The target is a RES domain-containing protein from Alphaproteobacteria, and the site is a patch of loops, strands and helices. The binder is a nanobody.

Target sequence: MTAASSGGITPPTVPPPPSPLSCNLHTLTKSTVIHRIHDKRFGAIDFNPGFGNTRFAPFRVGGKFVPTAYAATSLECAIYETLYHDIEPAALFKSVYWTDLAKLVYSTVEVARDIDVAKLFTADLLKWHMVRGQLIDTPKSCYPQTQLWSPAIHGSGPTVGGMVWTSNKYDEDRAMLLFGDRVAIGDLNPLSSVDIISDPTTLQLVTDLAARSGIDIIKP

Starting nanobody: QVKLQESGGGLVQPGGSLRLSCASSVPFTYRMDLGWYRQAPGKQRELVAGISVRGITKYADSVKGRFTISRDDAKNTVFLQMNSLTTEDTAVYYCNAQVHEGFDYSAYWGQGTQVTVSS

Co-folded model of the target and the binder:
Amino acid sequence: MTAASSGGITPPTVPPPPSPLSCNLHTLTKSTVIHRIHDKRFGAIDFNPGFGNTRFAPFRVGGKFVPTAYAATSLECAIYETLYHDIEPAALFKSVYWTDLAKLVYSTVEVARDIDVAKLFTADLLKWHMVRGQLIDTPKSCYPQTQLWSPAIHGSGPTVGGMVWTSNKYDEDRAMLLFGDRVAIGDLNPLSSVDIISDPTTLQLVTDLAARSGIDIIKP
Amino acid sequence: QVKLQESGGGLVQPGGSLRLSCASSVPFTYRMDLGWYRQAPGKQRELVAGISVRGITKYADSVKGRFTISRDDAKNTVFLQMNSLTTEDTAVYYCNAQVHEGFDYSAYWGQGTQVTVSS
Repeated sequence: MTAASSGGITPPTVPPPPSPLSCNLHTLTKSTVIHRIHDKRFGAIDFNPGFGNTRFAPFRVGGKFVPTAYAATSLECAIYETLYHDIEPAALFKSVYWTDLAKLVYSTVEVARDIDVAKLFTADLLKWHMVRGQLIDTPKSCYPQTQLWSPAIHGSGPTVGGMVWTSNKYDEDRAMLLFGDRVAIGDLNPLSSVDIISDPTTLQLVTDLAARSGIDIIKP
Repeated sequence: QVKLQESGGGLVQPGGSLRLSCASSVPFTYRMDLGWYRQAPGKQRELVAGISVRGITKYADSVKGRFTISRDDAKNTVFLQMNSLTTEDTAVYYCNAQVHEGFDYSAYWGQGTQVTVSS
């Protein structure tokens, strides 16, 4: 680690995935309800075909993008994984903007069959000689490296439908990524979808969590 | 992207005053929070003062009551009025803008301006 007298700390190094990668699996059991916050241009069970830049997506297998869908085990976790994801703890002011919230939908989705996902919990990372800081808790600058883990996980078994981890933004709950070539349309049942700013119950929770974290919601 | 240019630094005696200015290459928007940081030799960069789009201000304890941050969005300029200066205020002062796009944000820094407080 470089000495701190210059004001810098060496960013964490994300190791490449082992080849072959051996994963411990968790089963999302039939009837499990998962929570998504997504742009209103997309439906509750739409998979992202390769847009954006996140910790684990996009990625390719065999030259083709694997469609992906993020979800969480609670609405609170979905909120921190989307709306409040990029709030820097040391930021001078913590702000999110009403006009951005206005683009978002909260959806609940039921898992229609057992779906196996790779575990990325602390105990599972230990199997690969890793700590959370090397994969789950990295800054965005590490995403080119963390994204290499997605095809390795995808290739670890023909029925591996995604991955699950303890959220780095809301560590009371879990986040997950599902692979759209493993999770078919009939494997997910949409239950409800609401515009975040139009649904009083959802908006109240967004507002309460903003207050909890000292985040100001800015209206034009 | 956003380019910030500080001015107004220099040499001043203890008890004196300086006014720092920071001009932006782009208009300030309601998605920009502005601040001043400083770095003394051998020390880490520290917050001096910040001002939000709503005009809410924050100050480091060491400068409260002596320094005033303000923003003039019509001139795309943020100011730091520094009064009752002491040798402990000697540092390079940096302008900072935190700019939000969607749920992401970026921080932009000026090149810094030297303030030296000495007899």

The site takes in a target loop bearing Leu92 and Phe93, a strand with Tyr97, helical residues including Leu83, Thr99 and Asp100, and the chain's end from Asp216 to Pro220. Numbering is sequential along each chain and follows no antibody scheme.

All structures and outcomes here come from a computer model, with nothing measured at the bench. Each round makes substitutions in the baseline, the best design so far.

## Round 1: L34M

What does L34M, in CDR1, do to the starting design?

Predicted binding is stronger, and Met34 enters the baseline. The binder's Leu34 only grazes target Leu92, and methionine makes no lasting contact, so the effect is probably indirect. Elsewhere, binder Tyr105 gains packing against target Ile87 and a hydrogen bond to the Ser95 backbone, while binder Tyr30 stops packing against target Tyr97.

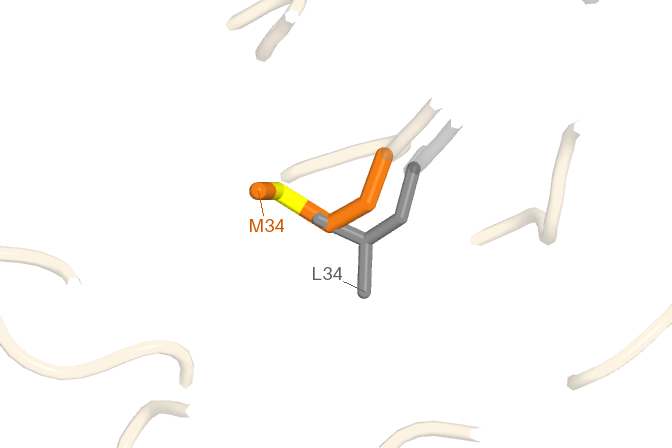
L34M, with the old side chain gray and the new one orange; target residues, blue in close-ups, are too distant to appear here. Throughout, dashed lines are the polar contacts of just the one model drawn; the description keeps to bonds found in a majority of the models.

## Round 2: F103W

How does a larger aromatic ring fare in CDR3, with F103W?

It brings a large predicted loss, so Phe103 stays. The binder's phenylalanine lies against a mostly hydrophobic target patch of Leu83, Val96, Asp100, Leu101 and Leu104. Tryptophan reaches all of these except Leu101. Its bulk may fit poorly, though so small a change in contacts hardly explains the size of the loss.

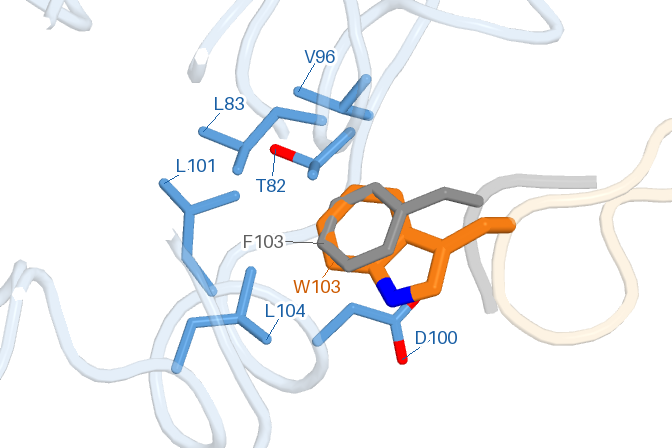
F103W among target Leu83, Val96, Asp100, Leu101 and Leu104.

## Round 3: R31F and V53A

What happens when R31F in CDR1 is paired with V53A in CDR2?

Predicted binding is much weaker, and neither is kept. In the baseline, binder Arg31 rests against target Tyr97, hydrogen-bonds to Thr99 and forms a salt bridge with Asp100, whereas binder Val53 only skims the target. The variant cannot be placed reliably. Phenylalanine cannot supply arginine's polar bonds, which makes R31F the likelier cause, but this round does not separate the two.

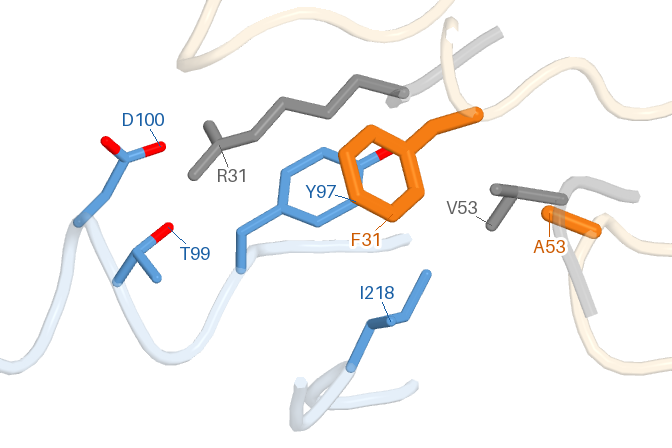
R31F and V53A with target Tyr97, Thr99, Asp100 and Ile218.

## Round 4: G50L and R54V

Does CDR2 benefit from the hydrophobic pair G50L and R54V?

No, the predicted loss is large and the baseline stands. Binder Gly50 lies at the edge of contact with target Leu92 and Phe93, and binder Arg54 forms a salt bridge with target Asp216. Leucine may crowd the target loop, and valine has no charge to offer, but no trustworthy complex emerges to test either idea.

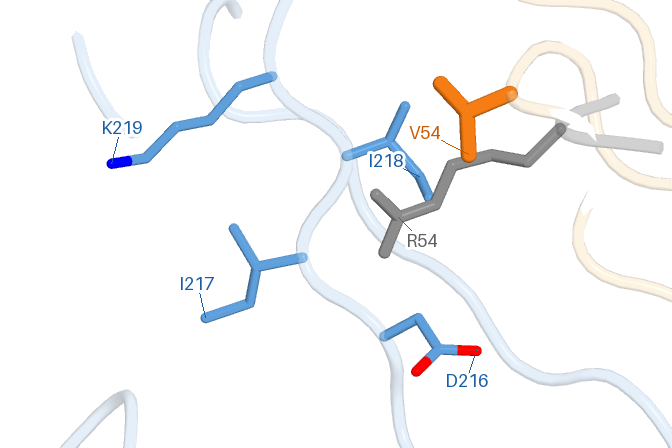
R54V beside target Asp216, Ile217, Ile218 and Lys219.

## Round 5: G50D and Y105I

What about G50D in CDR2 together with Y105I in CDR3?

The pair is dropped, with far weaker predicted binding and no dependable arrangement on the target. Isoleucine lacks the ring and hydroxyl of binder Tyr105, which meets target Ile87 and bonds to the Ser95 backbone. Aspartate at binder position 50 would put a charge near the nonpolar target residues Leu92 and Phe93. Either could be responsible.

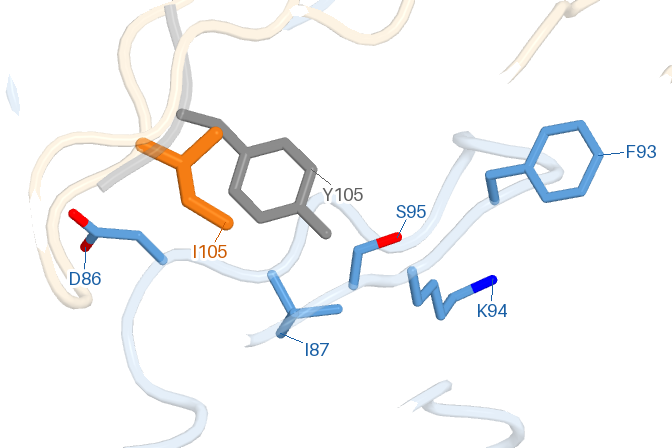
Y105I with target Asp86, Ile87, Phe93 and Ser95.

## Round 6: R31H and Y105N

Can smaller polar residues serve in CDR1 and CDR3, through R31H and Y105N?

Together they give a large predicted loss, and the baseline is unchanged. Histidine is shorter than the binder's Arg31 and mostly neutral, so it probably pairs less well with target Asp100. Asparagine offers target Ile87 less surface than binder Tyr105 does. Both readings are tentative, since the modelled complex is uncertain.

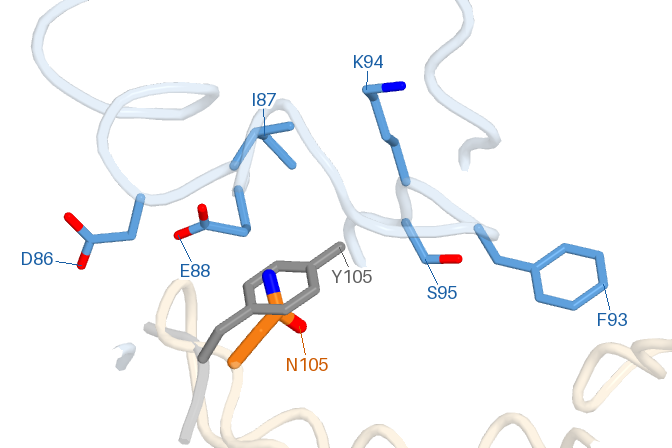
Y105N near target Ile87, Glu88, Phe93 and Ser95.

## Round 7: G102L and Y105F

How does CDR3 respond to G102L and Y105F?

The result is a predicted gain, and both join the baseline. Where binder Gly102 scarcely reaches target Asp100, leucine packs against Leu83 and Asp100, and its backbone hydrogen-bonds to Asp100. Binder Phe105 gives up tyrosine's contacts with target Ile87 and Ser95 and settles against Glu88 and Ala91.

The neighbours adjust too: binder Tyr37 and Gln98 engage target Leu92, while binder Phe103 leaves target Leu83. Better nonpolar packing plausibly helps, though neither substitution can take the credit alone.

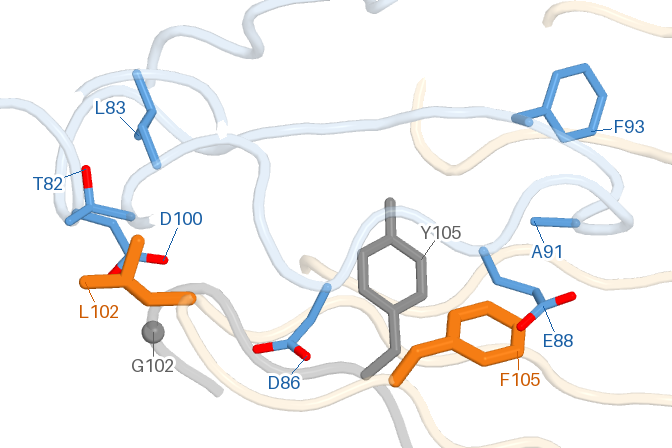
G102L and Y105F with target Leu83, Glu88, Ala91 and Asp100.

## Round 8: I56S and L102V

What follows from trimming two side chains, with I56S in CDR2 and L102V in CDR3?

Predicted binding becomes much weaker, so both are discarded. Binder position 56 only brushes target Phe93 either way. Binder Val102 still touches target Asp100 but loses the backbone hydrogen bond and the packing against Leu83. Valine's shorter reach is the more visible explanation, although serine may contribute.

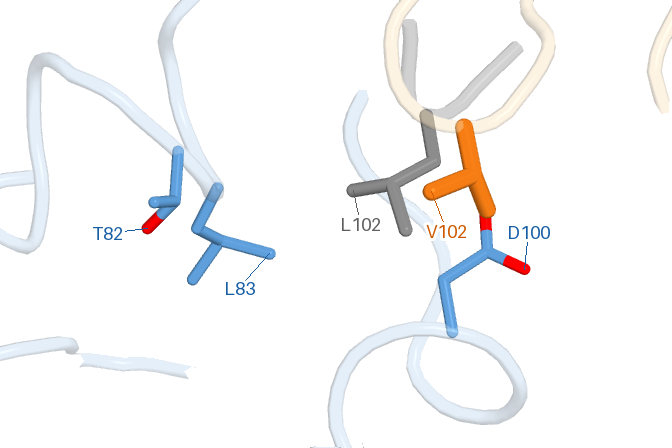
L102V beside target Thr82, Leu83 and Asp100.

## Round 9: S52R and H100Q

What comes of S52R in CDR2 combined with H100Q in CDR3?

Binding is predicted to be stronger, making this the new baseline. Binder Ser52 touches only target Phe93. Arginine keeps that contact, extends to Ile218, hydrogen-bonds to Ser95 and forms a salt bridge with Asp216. Binder Arg54, the former partner of Asp216, now bonds to the backbone of target Lys219 and Pro220.

Binder Gln100 trades histidine's contacts with target Phe93 and Ser95 for a hydrogen bond to the Asp86 backbone and packing against Ile87 and Tyr97. Flexible side chains with polar tips seem to suit this mixed surface, but each one's share is unknown.

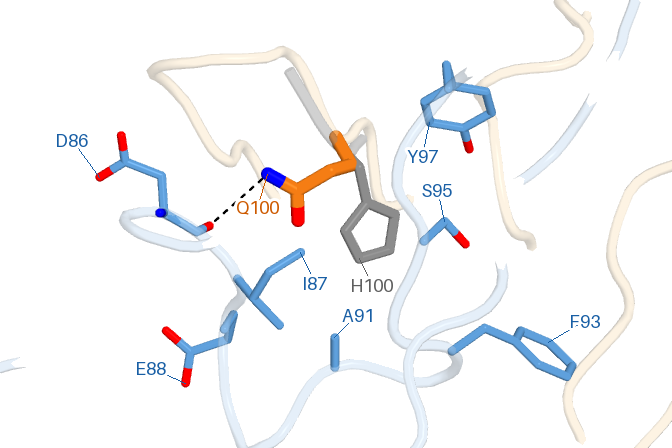
H100Q among target Asp86, Ile87, Phe93, Ser95 and Tyr97.

## Round 10: L102I and F103G

How do the adjacent CDR3 substitutions L102I and F103G fare?

They produce a predicted loss and are not kept. Binder Ile102 retains target Asp100 but loses Leu83. Binder Phe103 by now lies against target Thr82, with its backbone bonded to Lys140. Glycine keeps that bond and adds one to target Asp86, but gives up the packing. The added bond apparently does not make up for the lost side-chain contact.

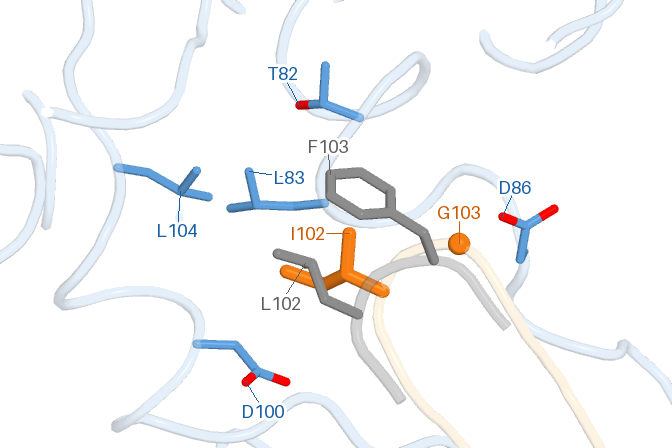
L102I and F103G with target Thr82, Leu83, Asp86 and Asp100.

## Round 11: G35D

What does G35D do at the end of CDR1?

Predicted binding is far weaker, and Gly35 remains. This binder glycine sits just within reach of target Leu92. Aspartate would add bulk and charge beside that hydrophobic side chain, a likely mismatch, though the variant has no reliable placement to confirm it.

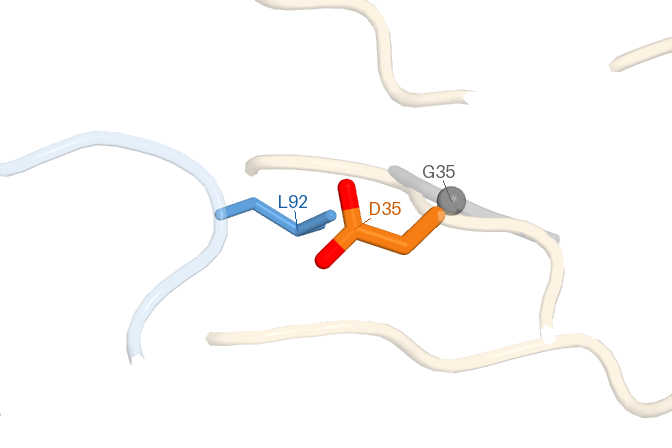
G35D near target Leu92, with the variant superimposed on the baseline's pose.

## Round 12: I56K

Does another positive charge in CDR2, from I56K, make a difference?

Predicted binding is about the same, and the baseline keeps Ile56. Isoleucine hardly meets target Phe93, whereas lysine lies against it and forms a salt bridge with Asp216. Binder Arg52 meanwhile loses its packing against target Ile218. The changes may cancel, or Asp216 may gain little from a further partner.

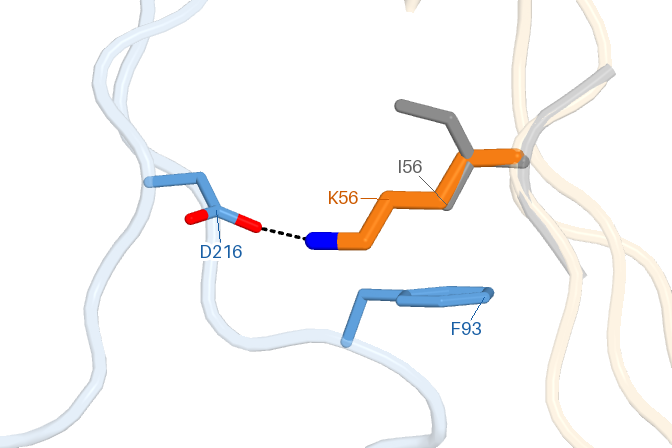
I56K with target Phe93 and Asp216.

## Round 13: Y30R and G50P

What is the effect of Y30R in CDR1 alongside G50P in CDR2?

A large predicted loss rules the pair out. Binder Tyr30 packs against target Tyr97 and hydrogen-bonds to Thr99, while arginine abandons both for the Lys219 backbone. Binder Arg31 also loses its backbone bond to Tyr97. Binder Pro50 touches target Leu92 and Phe93 more fully than glycine does, but may strain its own backbone. Either the disturbed CDR1 or the proline could be the cause.

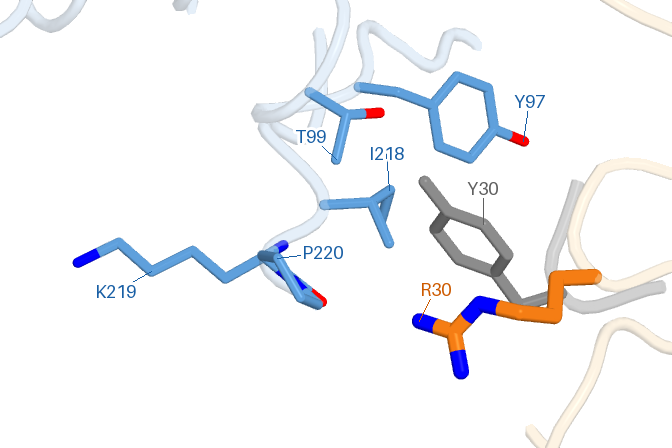
Y30R with target Tyr97, Thr99, Ile218, Lys219 and Pro220.

## Round 14: L102I and D104R

What if L102I comes with a CDR3 charge reversal, D104R?

There is no clear predicted gain or loss, and neither is adopted. This time binder Ile102 holds on to target Leu83 and Asp100 and also reaches Leu104. The binder's Asp104 is only marginally in touch with target Asp86 and Lys140, and arginine bonds to Asp86 through its own backbone. Isoleucine's acceptability here hints that F103G matters in the round 10 loss.

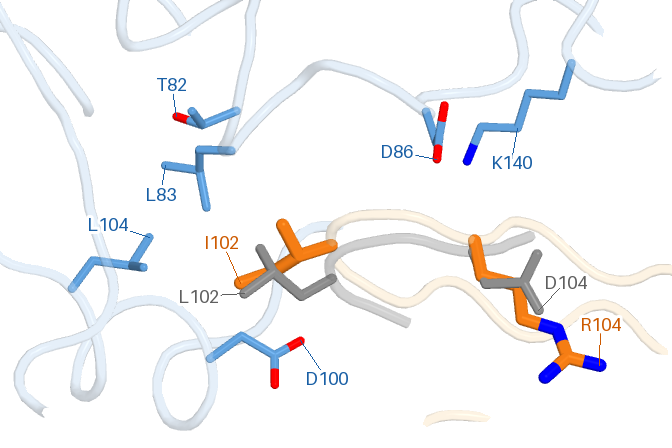
L102I and D104R with target Leu83, Asp86, Asp100, Leu104 and Lys140.

## Round 15: I56L

Does moving a side-chain branch in CDR2, with I56L, matter?

Predicted binding holds level, so Ile56 stays. Leucine turns a glancing contact with target Phe93 into proper packing. As with lysine, closer contact from this binder position seems to add little.

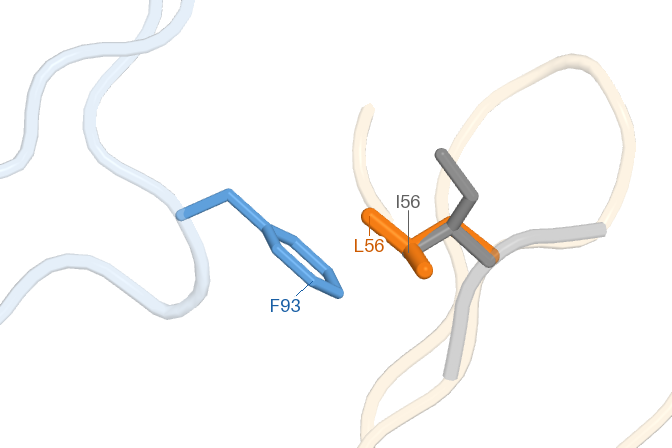
I56L beside target Phe93.

## Round 16: R31F

What does the CDR1 substitution R31F do by itself?

It makes predicted binding much weaker, and Arg31 is retained. Phenylalanine still lies against target Tyr97, but the backbone bond to Tyr97, the hydrogen bond to Thr99 and the salt bridge with Asp100 all disappear. Binder Tyr30 loses its bond to target Thr99 as well. Aromatic packing apparently cannot replace this polar network, and R31F alone could account for round 3.

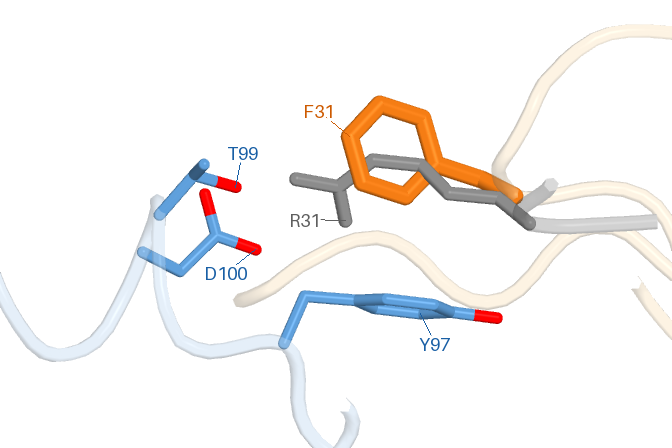
R31F with target Tyr97, Thr99 and Asp100.

## Round 17: D33S

What happens when D33S removes a negative charge from CDR1?

Predicted binding is essentially unchanged, and the baseline keeps Asp33. This binder aspartate rests against target Phe93 without forming a salt bridge to the target. Serine preserves the contact and adds Leu92, which suggests the charge is dispensable.

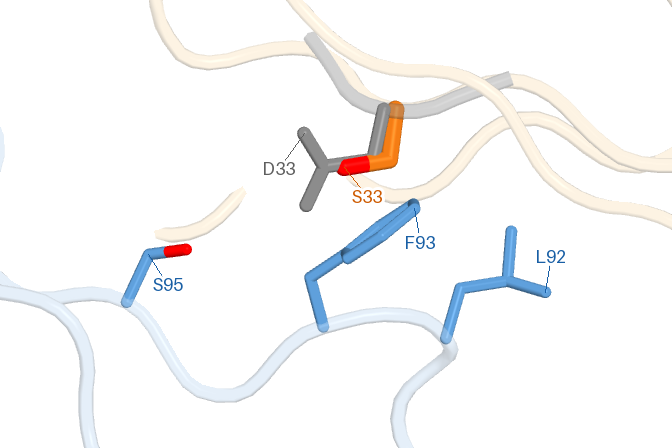
D33S near target Leu92, Phe93 and Ser95.

## What the predictions favor

The best design is the round 9 baseline, carrying L34M, S52R, H100Q, G102L and Y105F. Its predicted binding is far stronger than the starting nanobody's, and its interface is modelled with confidence.

Final sequence: QVKLQESGGGLVQPGGSLRLSCASSVPFTYRMDMGWYRQAPGKQRELVAGIRVRGITKYADSVKGRFTISRDDAKNTVFLQMNSLTTEDTAVYYCNAQVQELFDFSAYWGQGTQVTVSS

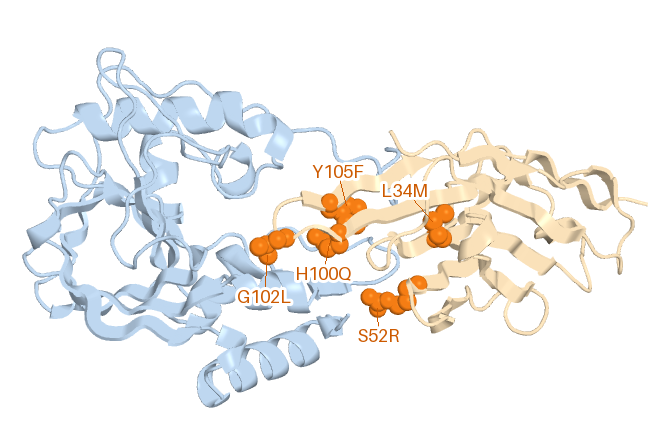
The whole final complex, with the target pale blue, the binder pale orange and the side chains that differ from the start as orange spheres.

In CDR1, the predictions favor Tyr30 and Arg31 facing target Tyr97, Thr99 and Asp100, with the clearest evidence for arginine's long, charged side chain. They also favor Met34, apparently for an indirect effect. In CDR2, the favored arrangement has Arg52 spanning target Phe93, Ser95 and Asp216, with binder Arg54 bonding to the end of the target chain.

In CDR3, they favor polar Gln100 near the target's Asp86 backbone, alongside sizeable hydrophobic residues: Leu102 against target Leu83, Phe103 against target Thr82, and Phe105 against target Glu88 and Ala91. The gains at binder positions 52, 100, 102 and 105 come in pairs, so their individual worth is uncertain. Binder position 33 tolerates serine, and position 56 lysine or leucine, without predicted benefit.

The predictions argue against phenylalanine at binder position 31, aspartate at 35 and tryptophan at 103. Less certainly, because these changes are only tried in pairs, they discourage shrinking positions 102 or 103 and replacing Gly50, which lies close to the target's Leu92 and Phe93.